# Fitting a helical minibinder to a nucleotidyl transferase surface

A protein surface that mixes oily and charged groups poses a chemical problem: a binder gains by covering nonpolar side chains, but pays for every polar group it takes out of water without offering a new partner. Our target, a polymerase nucleotidyl transferase domain-containing protein, has such a site, with phenylalanines and a leucine lying among aspartates, glutamates and arginines.

Target sequence: MTIMATFVEEREAHREARREKLSIALEEIIELLKGMGALRVVVFGSFVAGRLRRWSDLDILAVMPPSRSGGEWFRLVNDAVDTDVPADILTFTPEELESARERSSFVRHALRTGRVVHG

Starting minibinder, 73 residues: MKRERLERERRKILRNMKSAERNFKIMQEIYAGAPDDSPEKQREIREHFEEQEYLREKLAKVLRELEEVEEEE

Backbone model:
């Protein structure tokens, strides 16, 4: 076994383990959001693009019922999530998402390239 | 068990602080065209500071509890 081959094996093992850990966490977060009434859940970023790194985050956009503002949902959702992986969960009401889509290239890119996993 | 739980909570709080910063950046972009004194911009700034203070208080509590566990050991 060469040093080069060992290095490649370690990198592949790290990526596979990371993808599996992120996938498990994603499933848990999706179920949590559904139980809280999420209207739509979109995963985006490196997980969807397949550019996973050792410490890649989950990037999630959730459309929540208008019973609370996106900011109120942000605290409730992030307090409830209990995973070992870093996750960025953005929460919008439908009206807030429409405004964000009009105003933010970040949001437009996330919606264009993301994967709808609920809703 | 107690130490492990507290360390998990500390990591969660630190992650939530980072998530709150990213959320604030997006909200700043959303309202960039509004006047600086608009109710929307002022609310987002206030909510951001309040969320960070909330998380700092939670972190301080967890750190104090971790110190207590170390003293018991």
């Amino acid at each position: 076994m060469t040093i080069m081959a060992t290095f490649v094996e370690e990198r592949e093992a790290h990526r596979e383990a990371r993808r599996e850990k992120l996938s498990i966490a994603l499933e848990e977060i999706i179920e949590l959001l559904k139980g809280m009434g999420a209207l739509r859940v979109v995963v985006f970023g490196s997980f969807v693009a397949g550019r996973l790194r050792r410490w890649s985050d989950l990037d999630i956009l959730a459309v929540m019922p208008p019973s609370r503002s996106g900011g109120e949902w942000f605290r409730l959702v992030n307090d409830a999530v209990d995973t070992d992986v870093p996750a960025d969960i953005l929460t919008f009401t439908p009206e807030e998402l429409e405004s964000a889509r009009e105003r933010s290239s970040f949001v437009r890119h996330a919606l264009r390239t993301g994967r709808v996993v609920h809703g | 068990m107690k130490r492990e739980r507290l360390e998990r909570e500390r990591r969660k709080i630190l992650r939530n602080m980072k998530s709150a910063e990213r959320n604030f950046k997006i909200m700043q972009e959303i309202y960039a065209g509004a006047p600086d004194d608009s109710p929307e911009k002022q609310r987002e700034i206030r909510e951001h500071f309040e969320e960070q203070e909330y998380l700092r208080e939670k972190l301080a509590k967890v750190l104090r509890e971790l110190e207590e566990v170390e003293e018991e050991e």

All structures and binding effects described here are computed, and none comes from measurement.

The binder meets the site with two helices. Each trial mutates the working design, meaning the best sequence so far, and is judged against it. Target residues are labelled as such; all others belong to the binder.

## Trial 1: A20L/R22H/Y54H

On helix 1, A20 rests against target F74 and R22 forms a salt bridge with target D88. On helix 2, Y54 lies against target R75 and D79, hydrogen-bonding to the latter.

Here is the prediction for A20L/R22H/Y54H: binding is down, so the working design stands.

L20 still touches target F74, while H22 hydrogen-bonds to target D88 and meets target F106. H54 hydrogen-bonds to target R75 but lets go of target D79, and M27 loses target F92. Either loss could matter, but the three mutations cannot be judged separately here.

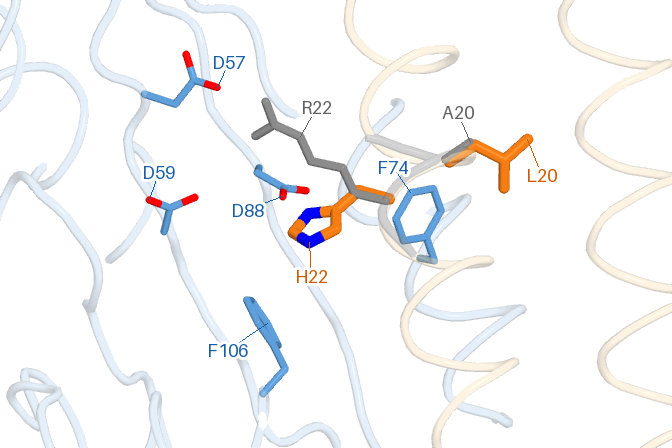
R22H and A20L near target D57, D59, F74, D88 and F106, with old side chains gray, new ones orange and target residues blue. Only one of the repeated predictions is pictured each time, with dashes for its possible hydrogen bonds; the discussion ignores those that don't recur across predictions.

## Trial 2: R15G

R15, on helix 1, hydrogen-bonds to the backbone of target T83 and leans on target V85 and P86, all in a loop.

With R15G present, the binder's hold on the target is predicted to stay about the same. The mutation is not kept.

Glycine makes no lasting contact, though K12 gains a hydrogen bond to the backbone of target N78. The arginine probably contributes little, or small adjustments elsewhere cover its loss.

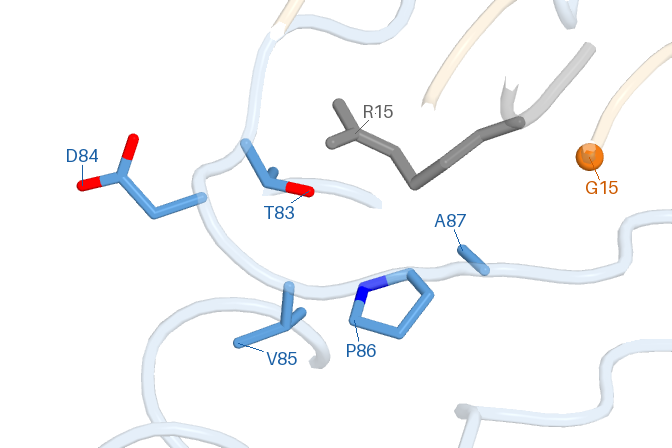
R15G beside target T83, D84, V85, P86 and A87.

## Trial 3: I30H

I30, late in helix 1, sits against target A100 and R103, and its backbone hydrogen-bonds to that arginine.

The binder is altered by I30H. Its predicted grip is thereby greatly loosened, and I30 stays.

H30 keeps the backbone bond, but its side chain now rests on target S99 instead. A flat, polar ring seems a poor replacement for an aliphatic group beside the methyl of target A100.

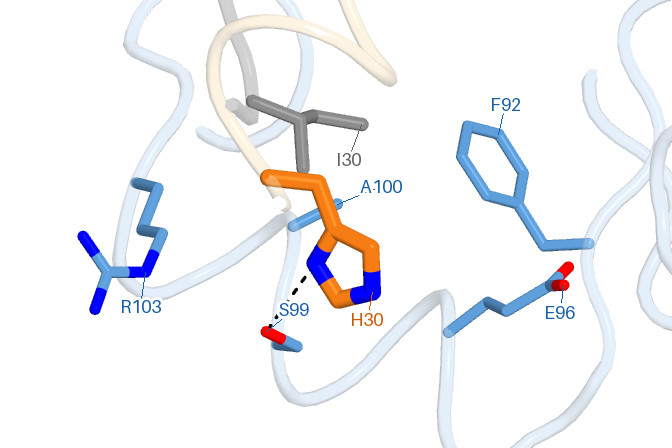
I30H among target F92, E96, S99, A100 and R103.

## Trial 4: N16V

N16, on helix 1, touches target N78 and hydrogen-bonds to its backbone.

For the N16V variant, we'd expect binding to be stronger than the working design's. It becomes the new working design.

Valine gives up the hydrogen bond but contacts both target N78 and F74. K12 now bonds to the backbone of target N78, and I26 reaches target V107. The likely gain comes from covering the aromatic ring with a side chain that sheds water more cheaply than an amide does.

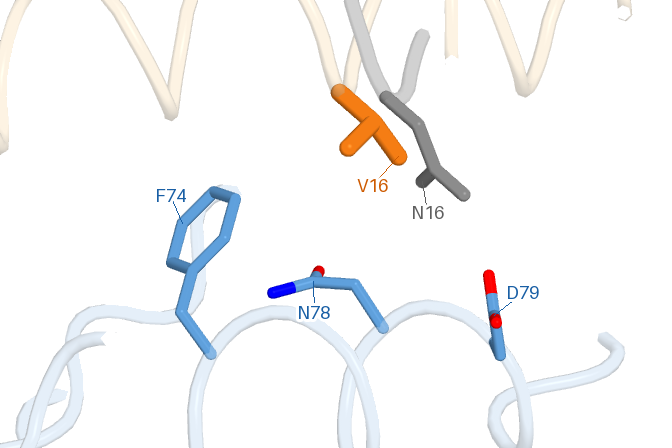
N16V next to target F74, N78 and D79.

## Trial 5: R22H

In the working design, R22 pairs with target D59 and D88 and lies along target L90 and F106.

Per the computation, R22H appears to be neutral, and arginine remains.

Histidine hydrogen-bonds to target D88 and still touches target F106. The salt bridges seem to bring little net benefit, perhaps because water serves these charges nearly as well as they serve each other.

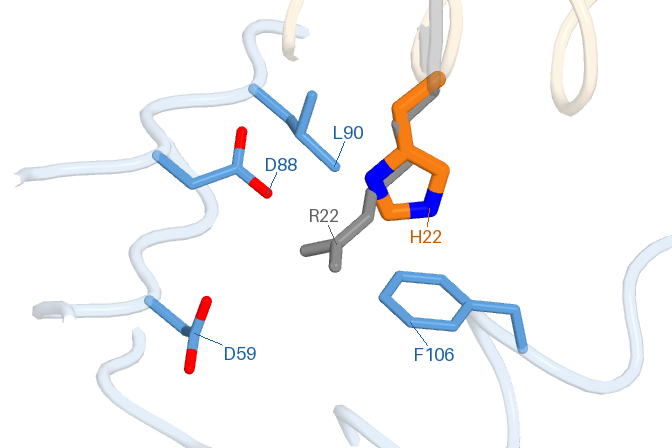
R22H with target D59, D88, L90 and F106.

## Trial 6: R15W/M27Y/R56E

On helix 1, R15 now touches only target P86, and M27 meets target F92. R56, on helix 2, has no consistent partner on the target.

Here is the prediction for R15W/M27Y/R56E: binding is up. All three mutations are carried forward.

W15 covers target V85 and P86. Y27 keeps target F92, lies against target E96, and hydrogen-bonds to both that glutamate and the backbone of target T91. E56 stays out of contact, while R8 gains a salt bridge to target D82. Tyrosine's combination of ring and hydroxyl is a plausible explanation, but no variant isolates it.

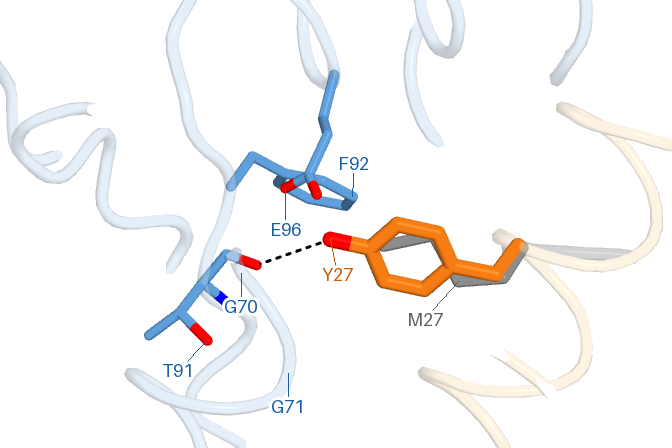
M27Y near target G70, G71, T91, F92 and E96.

## Trial 7: V16I/R22W/E47D

V16 contacts target F74 and N78, and R22 spans target D59, D88, L90 and F106. E47, on helix 2, hydrogen-bonds to target S69 near the like charge of target E72.

With V16I/R22W/E47D present, the binder's hold is predicted to loosen. The set is dropped.

I16 keeps valine's partners, and D47 still bonds to target S69. W22 retains only target F106, and I26 loses target V107. Extra bulk at position 16 or 22 may disturb the fit, though the contacts do not single out a cause.

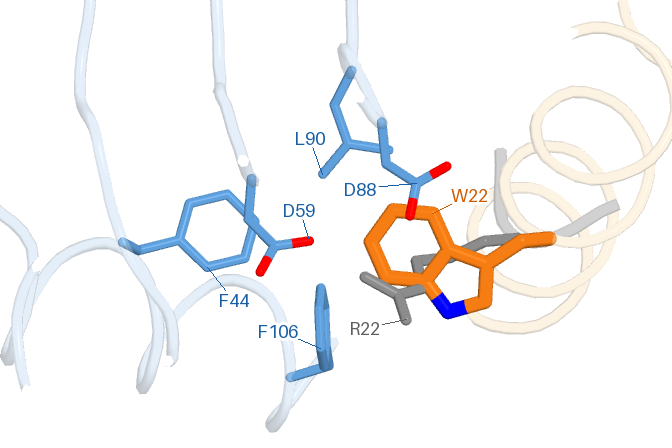
R22W among target F44, D59, D88, L90 and F106.

## Trial 8: A34K

A34 lies in the loop after helix 1 and has no regular contact with the target.

A34K alters the binder but leaves its modelled grip much as it was. Alanine is retained.

Lysine finds no partner either, so its charge presumably just sits in water.

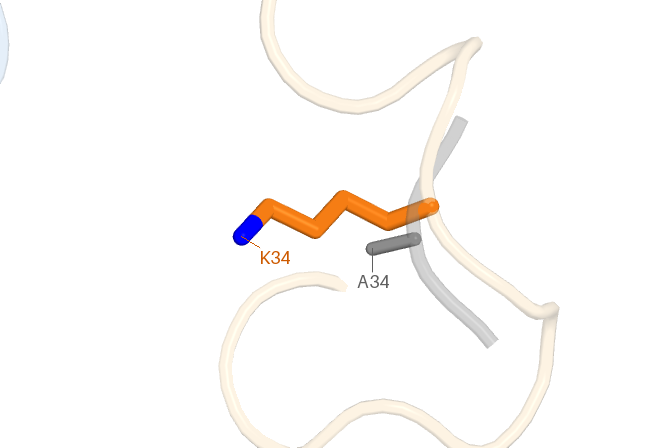
A34K, with no target residue near enough to be drawn.

## Trial 9: W15F

W15 lies over target V85 and P86.

For the W15F variant, we'd expect binding on par with the working design's, so tryptophan stays.

Phenylalanine keeps target P86 and trades target V85 for target D57, A87 and D88, while a few contacts elsewhere shift or disappear. Together with the glycine result, this suggests a tolerant position where touching more residues need not help.

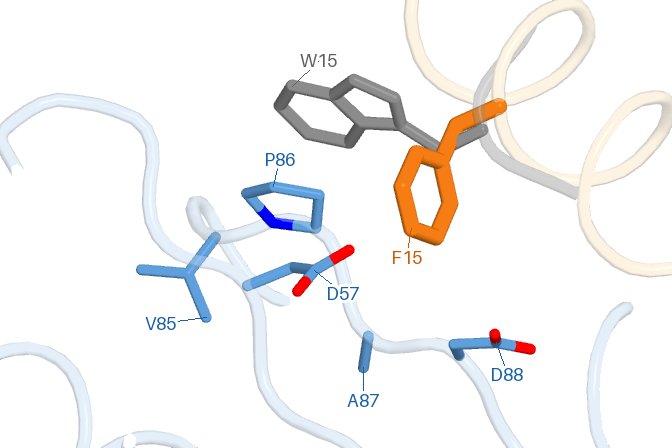
W15F beside target D57, V85, P86, A87 and D88.

## Trial 10: N23L

N23, on helix 1, touches target F74 and makes no hydrogen bond across the interface.

Per the computation, N23L appears to boost binding, and it joins the working design.

Leucine reaches target F74, L90 and F92, linking nonpolar side chains from a target helix and strand. As at position 16, hydrocarbon probably suits this patch better than an amide does.

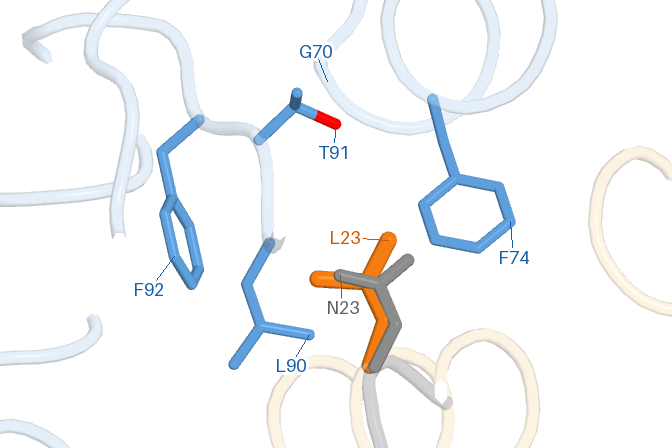
N23L among target G70, F74, L90, T91 and F92.

## Trial 11: R8N/L23N/E50M

R8, early in helix 1, pairs with target D82, and L23 covers target F74, L90 and F92. The backbone of E50, on helix 2, hydrogen-bonds to target R75.

Here is the prediction for R8N/L23N/E50M: binding is sharply down. None of the three is kept.

N8 falls out of contact, N23 reaches only target F74, and M50 merely grazes target R75. K12 picks up target D82 but loses its bonds to the backbone of target N78 and V81. Undoing N23L likely explains part of the drop, and the other mutations may add to it.

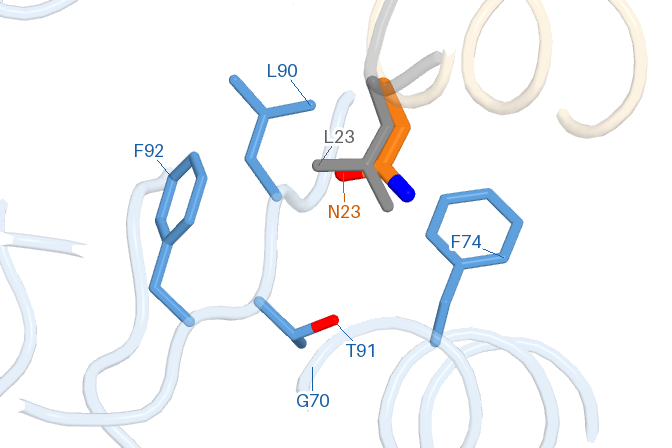
L23N among target G70, F74, L90, T91 and F92.

## Trial 12: Y54R

Y54 rests on target R75 and D79 and hydrogen-bonds to the aspartate.

With Y54R present, the binder's hold is predicted to remain about level. Tyrosine stays.

R54 still touches target R75 and forms a salt bridge with target D79. However, E50 and E51 lose their polar links to target R75, so gains and losses may cancel.

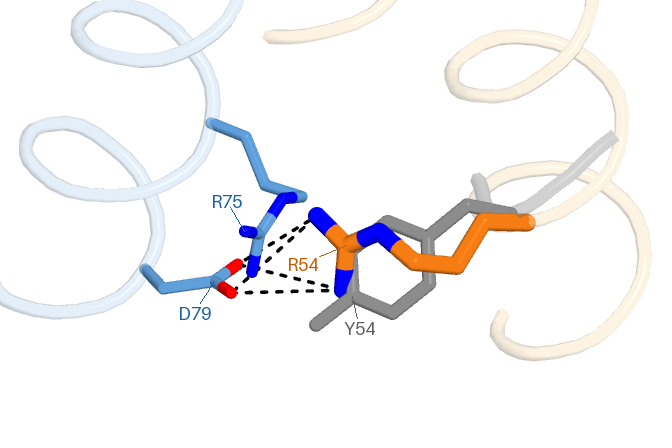
Y54R with target R75 and D79.

## Trial 13: E50Q

E50 hydrogen-bonds to target R75 through its own backbone.

The binder is altered by E50Q, and its predicted grip is essentially unchanged. The working design keeps glutamate.

Q50 makes the same backbone bond, which suggests that a side-chain charge is dispensable here.

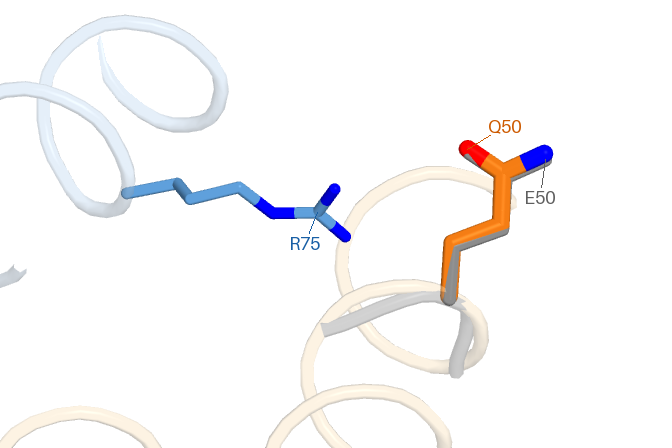
E50Q next to target R75.

## Trial 14: E29S/R43Q/E50D

E29, on helix 1, touches and hydrogen-bonds to target S104, while its backbone bonds to target R103. On helix 2, R43 just brushes target S69, and E50 has its backbone bond to target R75.

For E29S/R43Q/E50D, we'd expect binding similar to that of the working design, which stands.

S29 keeps only a faint contact with target R103, Q43 skims target S69 and E72, and D50 preserves the backbone bond. Y27 also gains target G70. The bonds made by E29 appear to be expendable or offset elsewhere.

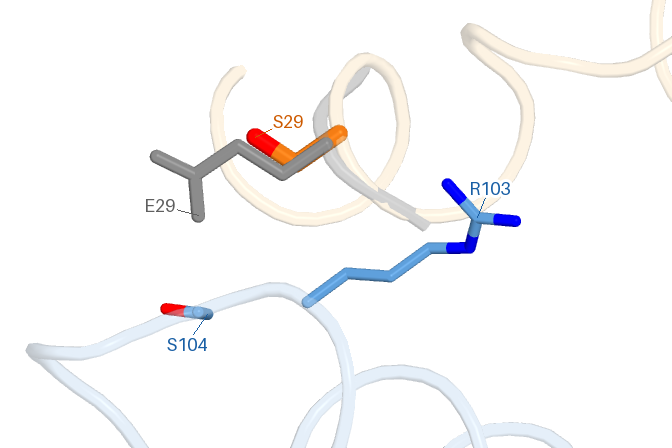
E29S beside target R103 and S104.

## Trial 15: I30V

I30 now sits against target S99 and A100, with its backbone bonded to target R103.

Per the computation, I30V appears to be neutral, and isoleucine remains.

Valine loses the backbone bond but keeps both side-chain contacts. Histidine kept that bond, lost target A100 and fared far worse, so aliphatic fit is probably what counts here.

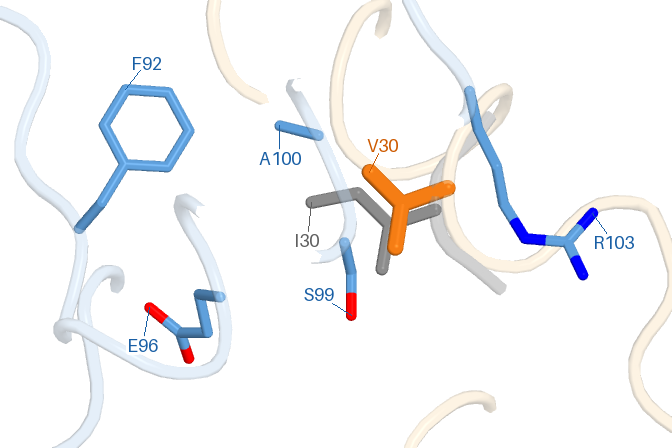
I30V among target F92, E96, S99, A100 and R103.

## Trial 16: R22E

R22 forms salt bridges with target D59 and D88 and stretches across target L90 and F106.

With R22E present, the binder's hold is predicted to stay much the same. The mutation is not adopted.

Glutamate loses the salt bridges and puts a like charge near target D88, yet still contacts target L90 and F106. The contacts do not explain why this repulsion is tolerated, though water may screen it.

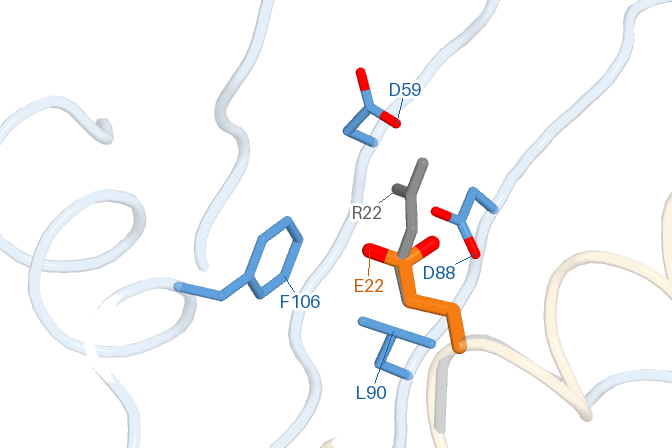
R22E with target D59, D88, L90 and F106.

## The resulting design

The best design overall comes from trial 10 and carries R15W/N16V/N23L/M27Y/R56E. It is predicted to bind far better than the starting design, and its interface is modelled with confidence.

Final sequence: MKRERLERERRKILWVMKSAERLFKIYQEIYAGAPDDSPEKQREIREHFEEQEYLEEKLAKVLRELEEVEEEE

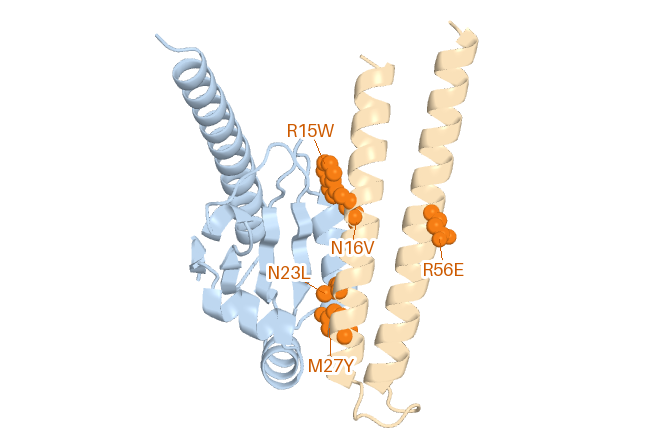
The whole final complex, with the target pale blue, the binder pale orange and side chains that differ from the start as orange spheres.

## What this target wants from a binder

The predictions favor an aliphatic face on helix 1 over target F74, L90 and F92. Valine at position 16 and leucine at 23 have the clearest support, since each improves predicted binding on its own. Position 30 suits isoleucine or valine against target A100. Tyrosine at 27 adds hydrogen bonds beside the nonpolar patch, although its benefit is seen only alongside other mutations.

Around this core, the models place I26 on target F92, F106 and V107, and K12 against the target backbone, but neither is tested by mutation. On helix 2, position 54 accepts tyrosine or arginine, both of which reach target D79. Positions 15, 22, 34 and 50 tolerate the single mutations tried, even a charge reversal at 22.

The predictions argue against asparagine at 16 or 23, histidine at 30 and, less certainly, combinations that add bulk at 16, 20 or 22. At this site they favor well-fitted nonpolar side chains more consistently than they favor any particular salt bridge.